The surface to be covered lies on the Josephin domain of the ataxin-3 homolog from Caenorhabditis briggsae. It consists of two helical stretches and their adjoining loops, where acidic and polar side chains sit among leucines and phenylalanines.

The target sequence: ISSIFFERQQAALCAQHALNMLLQDSLFTYENLRDLARQMDQMEHDILGNNANAVGRSENMNDSGFFSIQVIEKALETFDLKLINMENPAMAEFKANPLTARAYVLNLREHWFVLRKFGNQWFELNSVKNGPKLLTDTYVKEYLHQFAAENYSIFVVQGILPNSEADDFITL

The starting design, an 89-residue minibinder that meets this surface with its first and third helices: SEAERLKARFARRLENFNWLMQTTAERSRAGDAARRFQAEYEGMMAALDGAETEDDVEAVKRASRPILRRQLRAGARADERRRERERRQ

Predicted structure:
Amino acid sequence: ISSIFFERQQAALCAQHALNMLLQDSLFTYENLRDLARQMDQMEHDILGNNANAVGRSENMNDSGFFSIQVIEKALETFDLKLINMENPAMAEFKANPLTARAYVLNLREHWFVLRKFGNQWFELNSVKNGPKLLTDTYVKEYLHQFAAENYSIFVVQGILPNSEADDFITL
Amino acid sequence: SEAERLKARFARRLENFNWLMQTTAERSRAGDAARRFQAEYEGMMAALDGAETEDDVEAVKRASRPILRRQLRAGARADERRRERERRQ
């Protein structure tokens, strides 16, 4: 546990913390994500062109510091990581066997957090908590099934996650 | 071709990444770091331009990842130092 990178949330800036905890390094800042969100808003405005629909409200961020899934995905492109909704038929194997994934990114009401496997153990990395929380395999399965039923957005992380020191210490 | 499609996509990602890093450097007054990264960016773009197959593109992406990660970390540190200075004023 002590070798797991963890960031406790300051204010309502959970997206950067979720990304950094997923990647196990201090890589993203609010400013980076804001810049990405603004760039994406500009691109969306340009694609929509001069139609009558005003683009006065961002779909990619809000004033409380929330960032959309699209911004999270854009940030992860640097690392060739993808987030695919667990309800997507391509993710059926993970819906049936959730422990085969390496990580999940979850969204509940503008809050982002992560479940990540280090070695053969699962941890919740949630910036509003005091540290990493060890989860049993049974608890992970029940947690994900309950969240799916409660309309949480659950994203399966696809791609090769960077190694961390925790993987070396926790591996059986 | 598929290789050309993959090249174009990764080139756009590198261009966006370079923009992000230059914007971060401007915010943090880190011009030396920005100049050093510009050379690495140009090298990655040249390597990508020379890629002819899907495997070539993947090799360039693999070689680029540690460079991109290092630069992103440096930018995050610069943002943190700037915020620290502003809190003390």

All structures and outcomes here come from prediction, and none from experiment. Each mutant is made from, and compared with, the best design so far, called the parent.

Problem: What does D79E, a slightly longer acid on the binder's third helix, do?

Solution: It is expected to help, and this mutant becomes the parent. Like Asp79, Glu79 rests against target Thr29 and Glu31, close to the latter's negative charge. The hydrogen bond to Thr29 disappears, and binder Arg65 leaves target Phe79, so the contacts do not explain the gain.

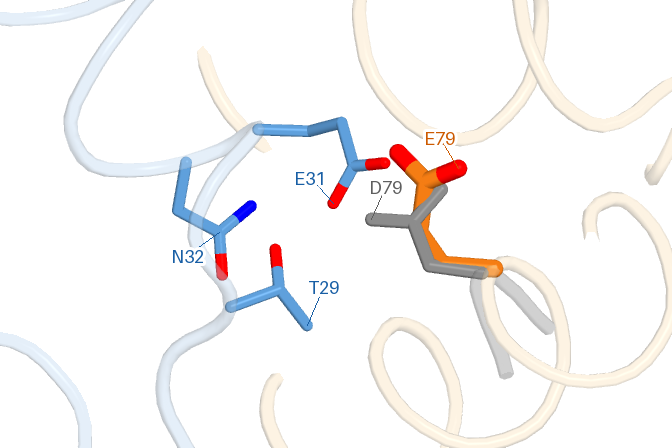
D79E beside target Thr29, Glu31 and Asn32, with the old side chain gray, the new one orange and target residues blue. Throughout, dashed lines are the polar contacts of just the one model drawn; some don't hold up in repeat predictions, and the text doesn't count them.

Problem: How does the design fare when A76S adds a hydroxyl to the third helix?

Solution: The mutant is inferior by the score, so Ala76 stays. The alanine only grazes target Ser26, Leu27 and Thr29, whereas the serine hydrogen-bonds to the backbone and side chain of Ser26. Among other shifts, binder Asn16 loses its hydrogen bond to target Gln39. The new bonds may not repay the cost of taking a hydroxyl out of water.

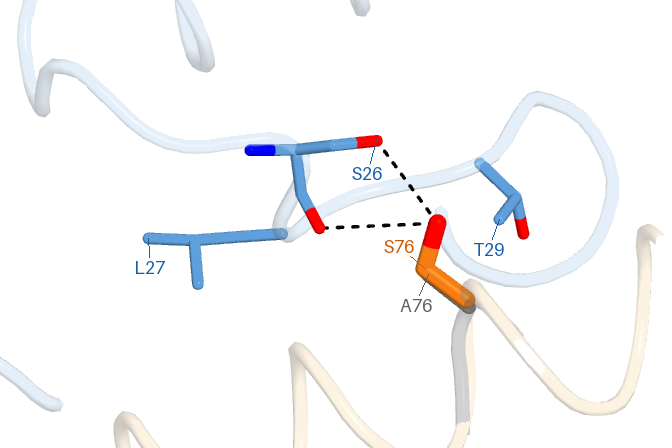
A76S with target Ser26, Leu27 and Thr29.

Problem: What follows from pairing L20N and T23Y on the first helix?

Solution: The pair is expected to hurt badly and is dropped. In the parent, Leu20 lies against target Asn32 and Leu36, and Thr23 just brushes target Asp35. The mutant cannot be placed reliably on the target. Lost hydrophobic contact, the bulk of tyrosine, or both could be responsible.

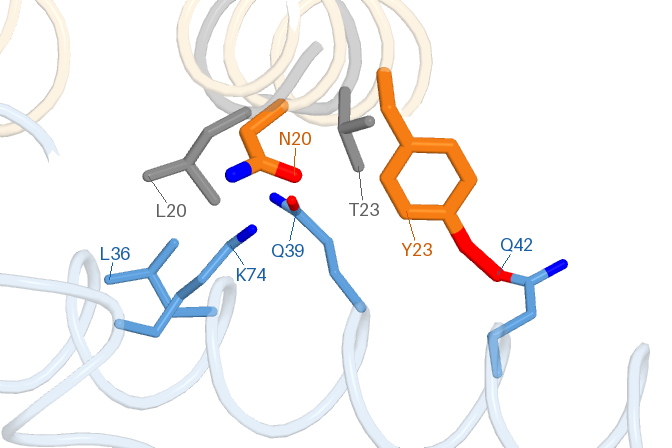
L20N and T23Y near target Leu36, Gln39, Gln42 and Lys74, with the old binder laid onto the new pose.

Problem: Suppose E79K and R83S change the charges along the third helix. What then?

Solution: By the score this mutant is far inferior, and the parent stands. Binder Glu79 had touched target Thr29 and Glu31, and binder Arg83 had formed a salt bridge with Glu31. A lysine might seem a natural partner for that acid, but no dependable pose emerges, and neither mutation can be blamed alone.

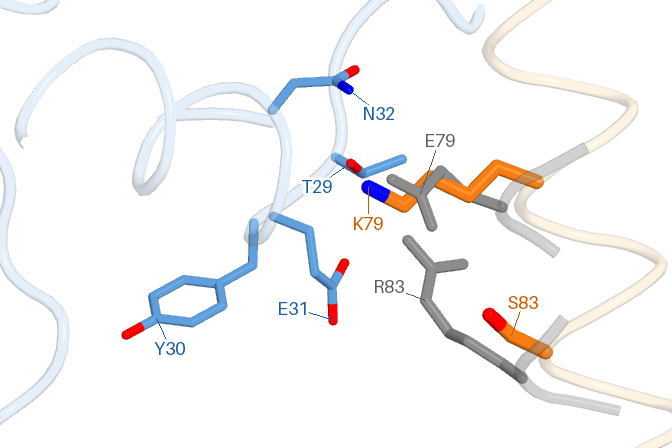
E79K and R83S with target Thr29, Tyr30, Glu31 and Asn32.

Problem: What about T23K on the first helix with E79N on the third?

Solution: The result is about level, and neither is kept. Lys23 only skims target Asp35, as threonine did. Asn79 stays against target Thr29 and replaces the like-charge encounter with target Glu31 by a hydrogen bond. The chemistry looks more comfortable, yet the pair brings no net predicted benefit.

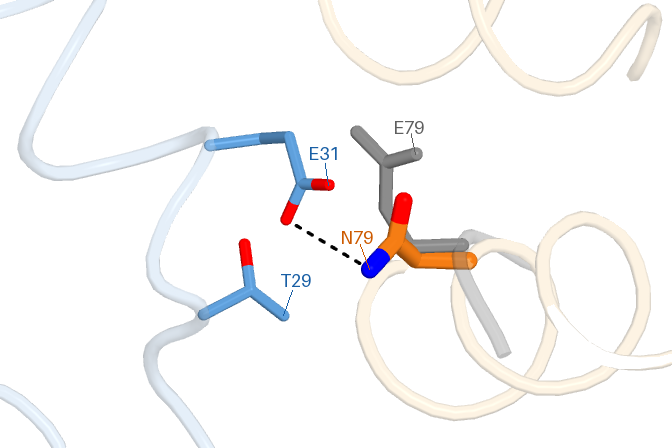
E79N beside target Thr29 and Glu31.

Problem: How do S28N, on the first helix, and E86R, on the third, compare with the parent?

Solution: Together they are slightly superior by the score, and both are carried forward. Neither position holds a lasting contact with the target, before or after. A more positive binder might suit this acidic surface at a distance, but that is only an inference.

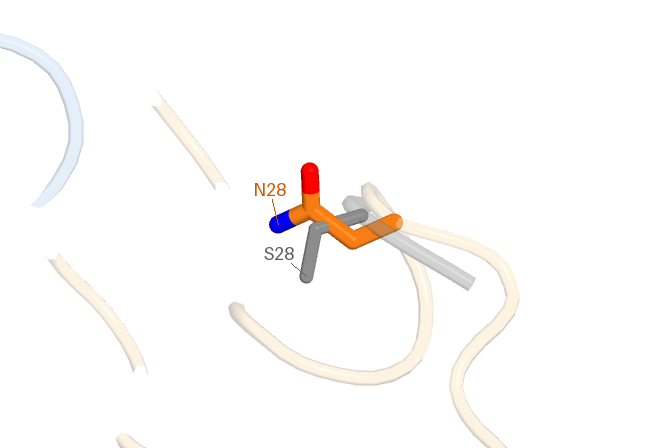
S28N, with no target residue near enough to draw.

Problem: What happens when R69H and R83N replace two arginines of the third helix?

Solution: This is expected to hurt, so both arginines remain. Arg69 forms a salt bridge with target Asp25, and Arg83 with target Glu31. His69 and Asn83 offer those acids hydrogen bonds instead, with the histidine also touching target Leu27 and Phe79. Charge pairing probably matters at one or both sites.

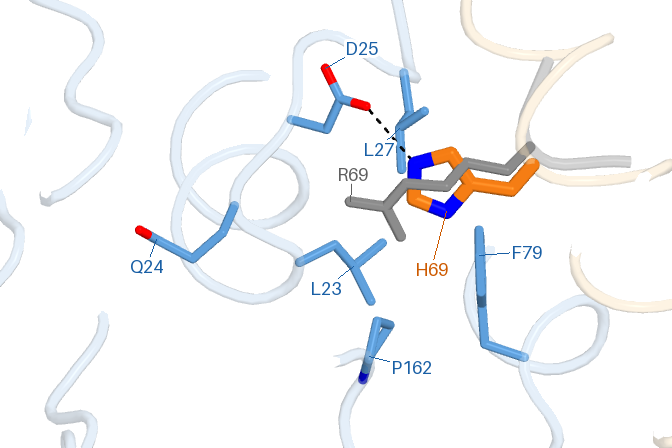
R69H among target Leu23, Gln24, Asp25, Leu27, Phe79 and Pro162.

Problem: Does L68M, on the third helix, make a difference?

Solution: Hardly any by the score, and Leu68 is retained. Both side chains lean on target Thr78, although binder Arg13 loses its packing against target Glu77 in the mutant. The site appears to accept either hydrophobic shape.

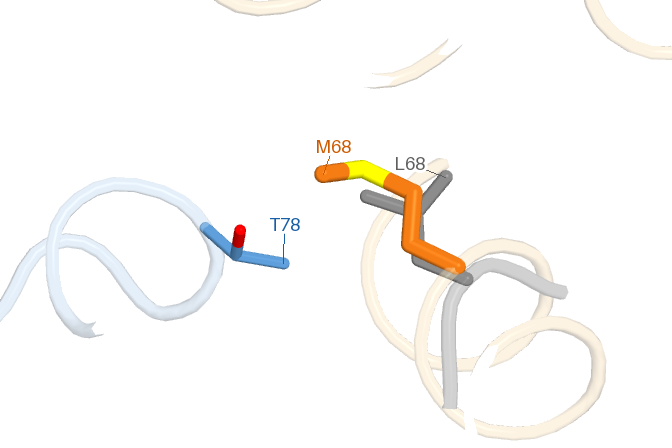
L68M beside target Thr78.

Problem: What is the effect of R13N and R27E, both on the first helix?

Solution: They are expected to hurt greatly and are discarded. In the parent, Arg13 lies along target Glu77, hydrogen-bonds to its backbone and pairs with target Asp80. Binder Arg27 rests on target Glu31 and pairs with target Asp35, though close to target Arg34. The mutant's placement is uncertain, and with both salt-bridging side chains replaced at once, it cannot show which matters more.

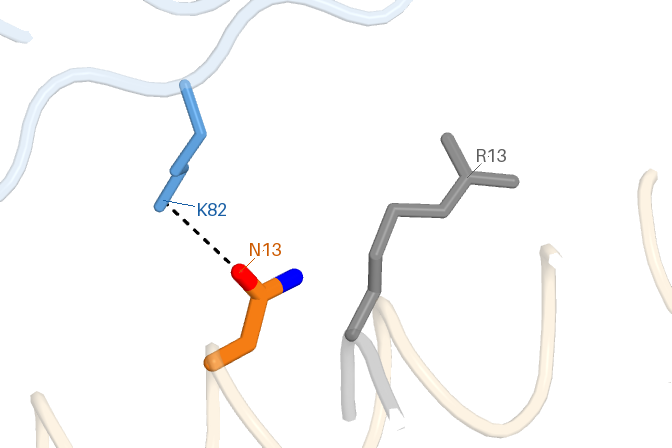
R13N near target Lys82, with the old binder laid onto the new pose.

Problem: And if R13Q on the first helix comes with Q71M on the third?

Solution: This mutant is superior by the score and becomes the parent. Gln13 still touches target Glu77 but gives up the backbone hydrogen bond and the salt bridge to target Asp80, so that bridge is dispensable here. Binder position 71 makes no persistent contact in either form. Elsewhere, binder Leu68 gains target Phe79 and binder Arg73 settles against target Asp25. Closer seating of the third helix may explain the gain, though neither mutation can claim it alone.

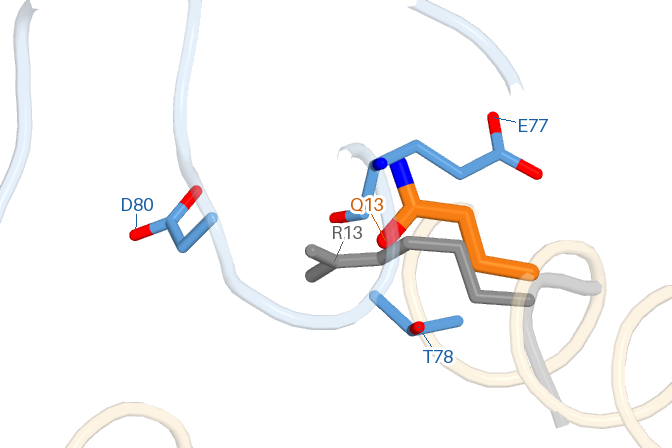
R13Q with target Glu77, Thr78 and Asp80.

Problem: What does R27E do by itself?

Solution: It leaves the design far inferior by the score, and Arg27 is kept. The arginine's packing against target Glu31 and salt bridge with target Asp35 give way to a complex with no trustworthy arrangement. A glutamate would plausibly be repelled by both acids, despite nearby target Arg34. This mutation could also account for the earlier result alongside R13N.

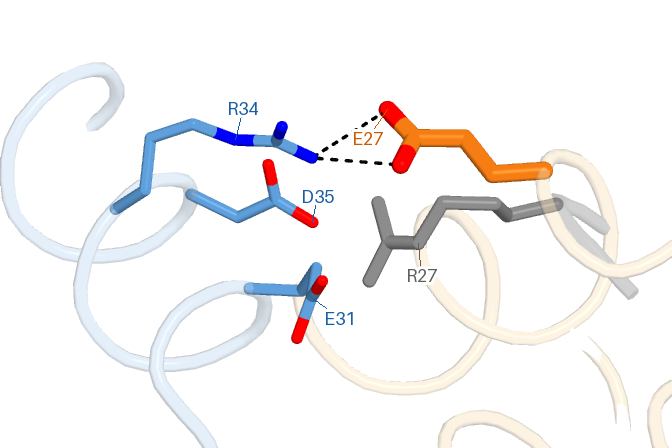
R27E with target Glu31, Arg34 and Asp35.

Problem: Where does T23E on the first helix, joined by L72M on the third, leave the design?

Solution: Roughly where it was, so the parent is unchanged. Met72 covers target Leu27, Phe28 and Phe79, just as leucine does. Glu23 brings a like charge near target Asp35, which threonine scarcely reached. Binder Gln13 gains a hydrogen bond to target Glu77 while binder Arg69 loses its bridge to target Asp25, and such shifts may cancel.

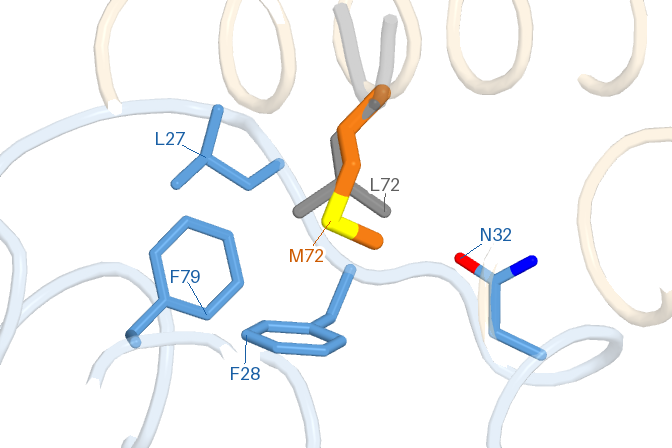
L72M among target Leu27, Phe28, Asn32 and Phe79.

Problem: What if E79D restores the original aspartate on the third helix?

Solution: The score is essentially unmoved, and Glu79 stays. Asp79 regains the hydrogen bond to target Thr29 and remains against target Glu31. Binder Arg69 picks up a salt bridge to target Asp167, while binder Leu68 loses target Phe79. The earlier advantage of glutamate seems to depend on the surrounding sequence.

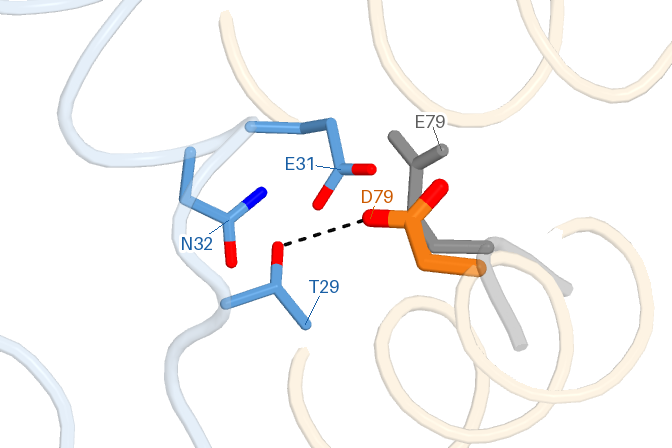
E79D beside target Thr29, Glu31 and Asn32.

Problem: How does the charge reversal E58R, on the third helix, fare?

Solution: It is expected neither to help nor to hurt, and is not adopted. Glu58 sits near the like charge of target Asp80. Arg58 removes that apparent conflict but finds no stable partner, which suggests that the repulsion costs little.

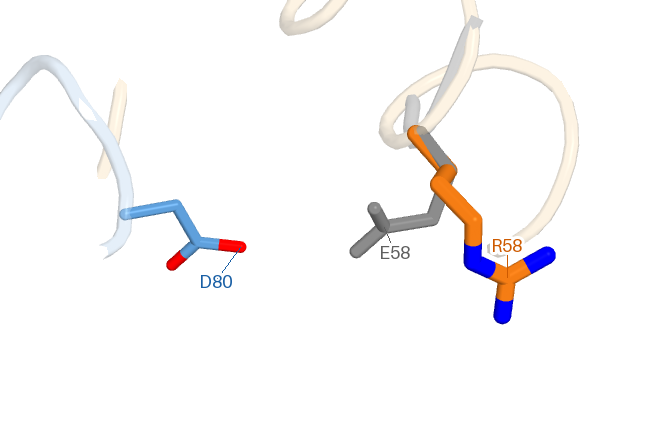
E58R with target Asp80.

Problem: What comes of E79D when A34E, on the second helix, accompanies it?

Solution: The mutant about ties with the parent and is set aside. Neither Ala34 nor Glu34 keeps in touch with the target. Binder Asp79 again hydrogen-bonds to target Thr29, and binder Leu68 again loses target Phe79, as with E79D alone.

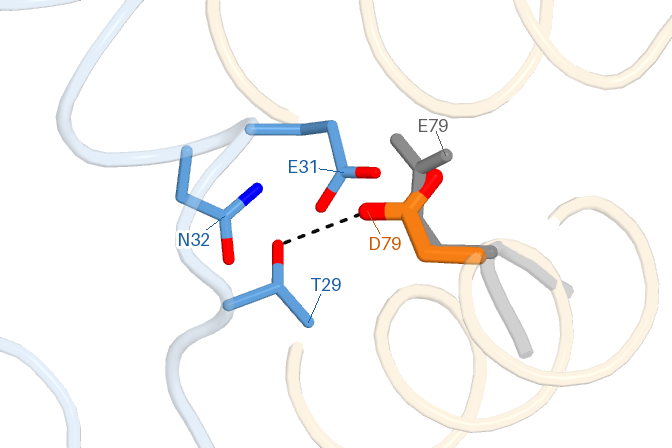
E79D in the double mutant, with target Thr29, Glu31 and Asn32.

Problem: What does L20N do on the first helix without a second mutation?

Solution: It is expected to hurt, and the leucine stays. Asn20 trades packing against target Asn32 and Leu36 for a hydrogen bond to target Gln39. Binder Gln13, Phe17 and Trp19 also lose their packing against target Glu77, Thr78 and Asp35, respectively. Leucine therefore seems to help seat much of this helix.

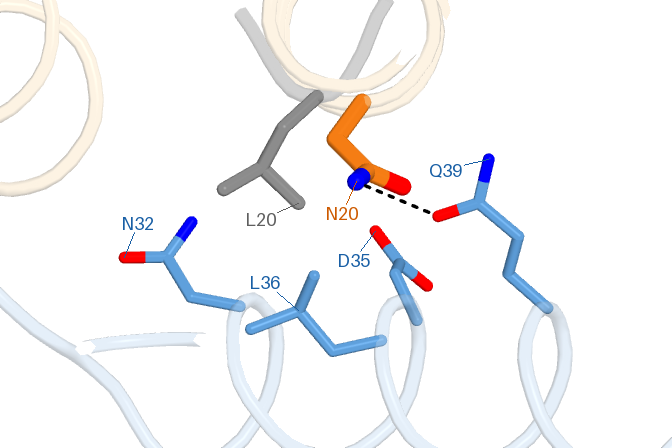
L20N with target Asn32, Asp35, Leu36 and Gln39.

The best design carries R13Q, S28N, Q71M, D79E and E86R. It is far superior to the start by the score, and its interface is predicted with confidence.

Its sequence: SEAERLKARFARQLENFNWLMQTTAERNRAGDAARRFQAEYEGMMAALDGAETEDDVEAVKRASRPILRRMLRAGARAEERRRERRRRQ

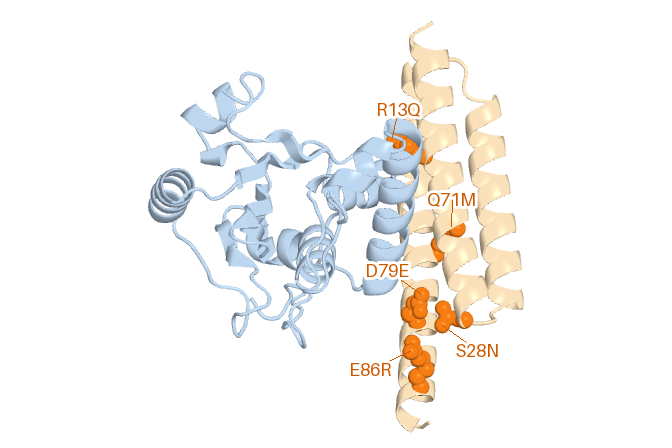
The whole final complex, with the target pale blue, the binder pale orange and side chains that differ from the start as orange spheres.

What, then, does this target want? The predictions favor positive side chains facing its acids. The clearest case is binder Arg27 at target Asp35. Binder Arg69 and Arg83, at target Asp25 and Glu31, are supported only by combined mutations. Binder Lys61 and Arg73 also form modelled salt bridges, but are untested. Not every bridge is needed, since glutamine serves at binder position 13 alongside Met71.

The predictions also favor hydrophobic side chains between these charges: binder Leu20 against target Leu36, and leucine or methionine at binder positions 68 and 72, over the patch formed by target Leu27, Phe28, Thr78 and Phe79. Alanine is preferred to serine at binder position 76. Binder position 79 accepts glutamate or aspartate and, in one paired mutant, asparagine.

The changes to avoid, by these predictions, are an acid at binder position 27, asparagine at 20, the joint loss of Arg69 and Arg83, and E79K combined with R83S. On this surface, a new hydrogen bond is not expected to make up reliably for lost hydrophobic packing or a lost charge pair.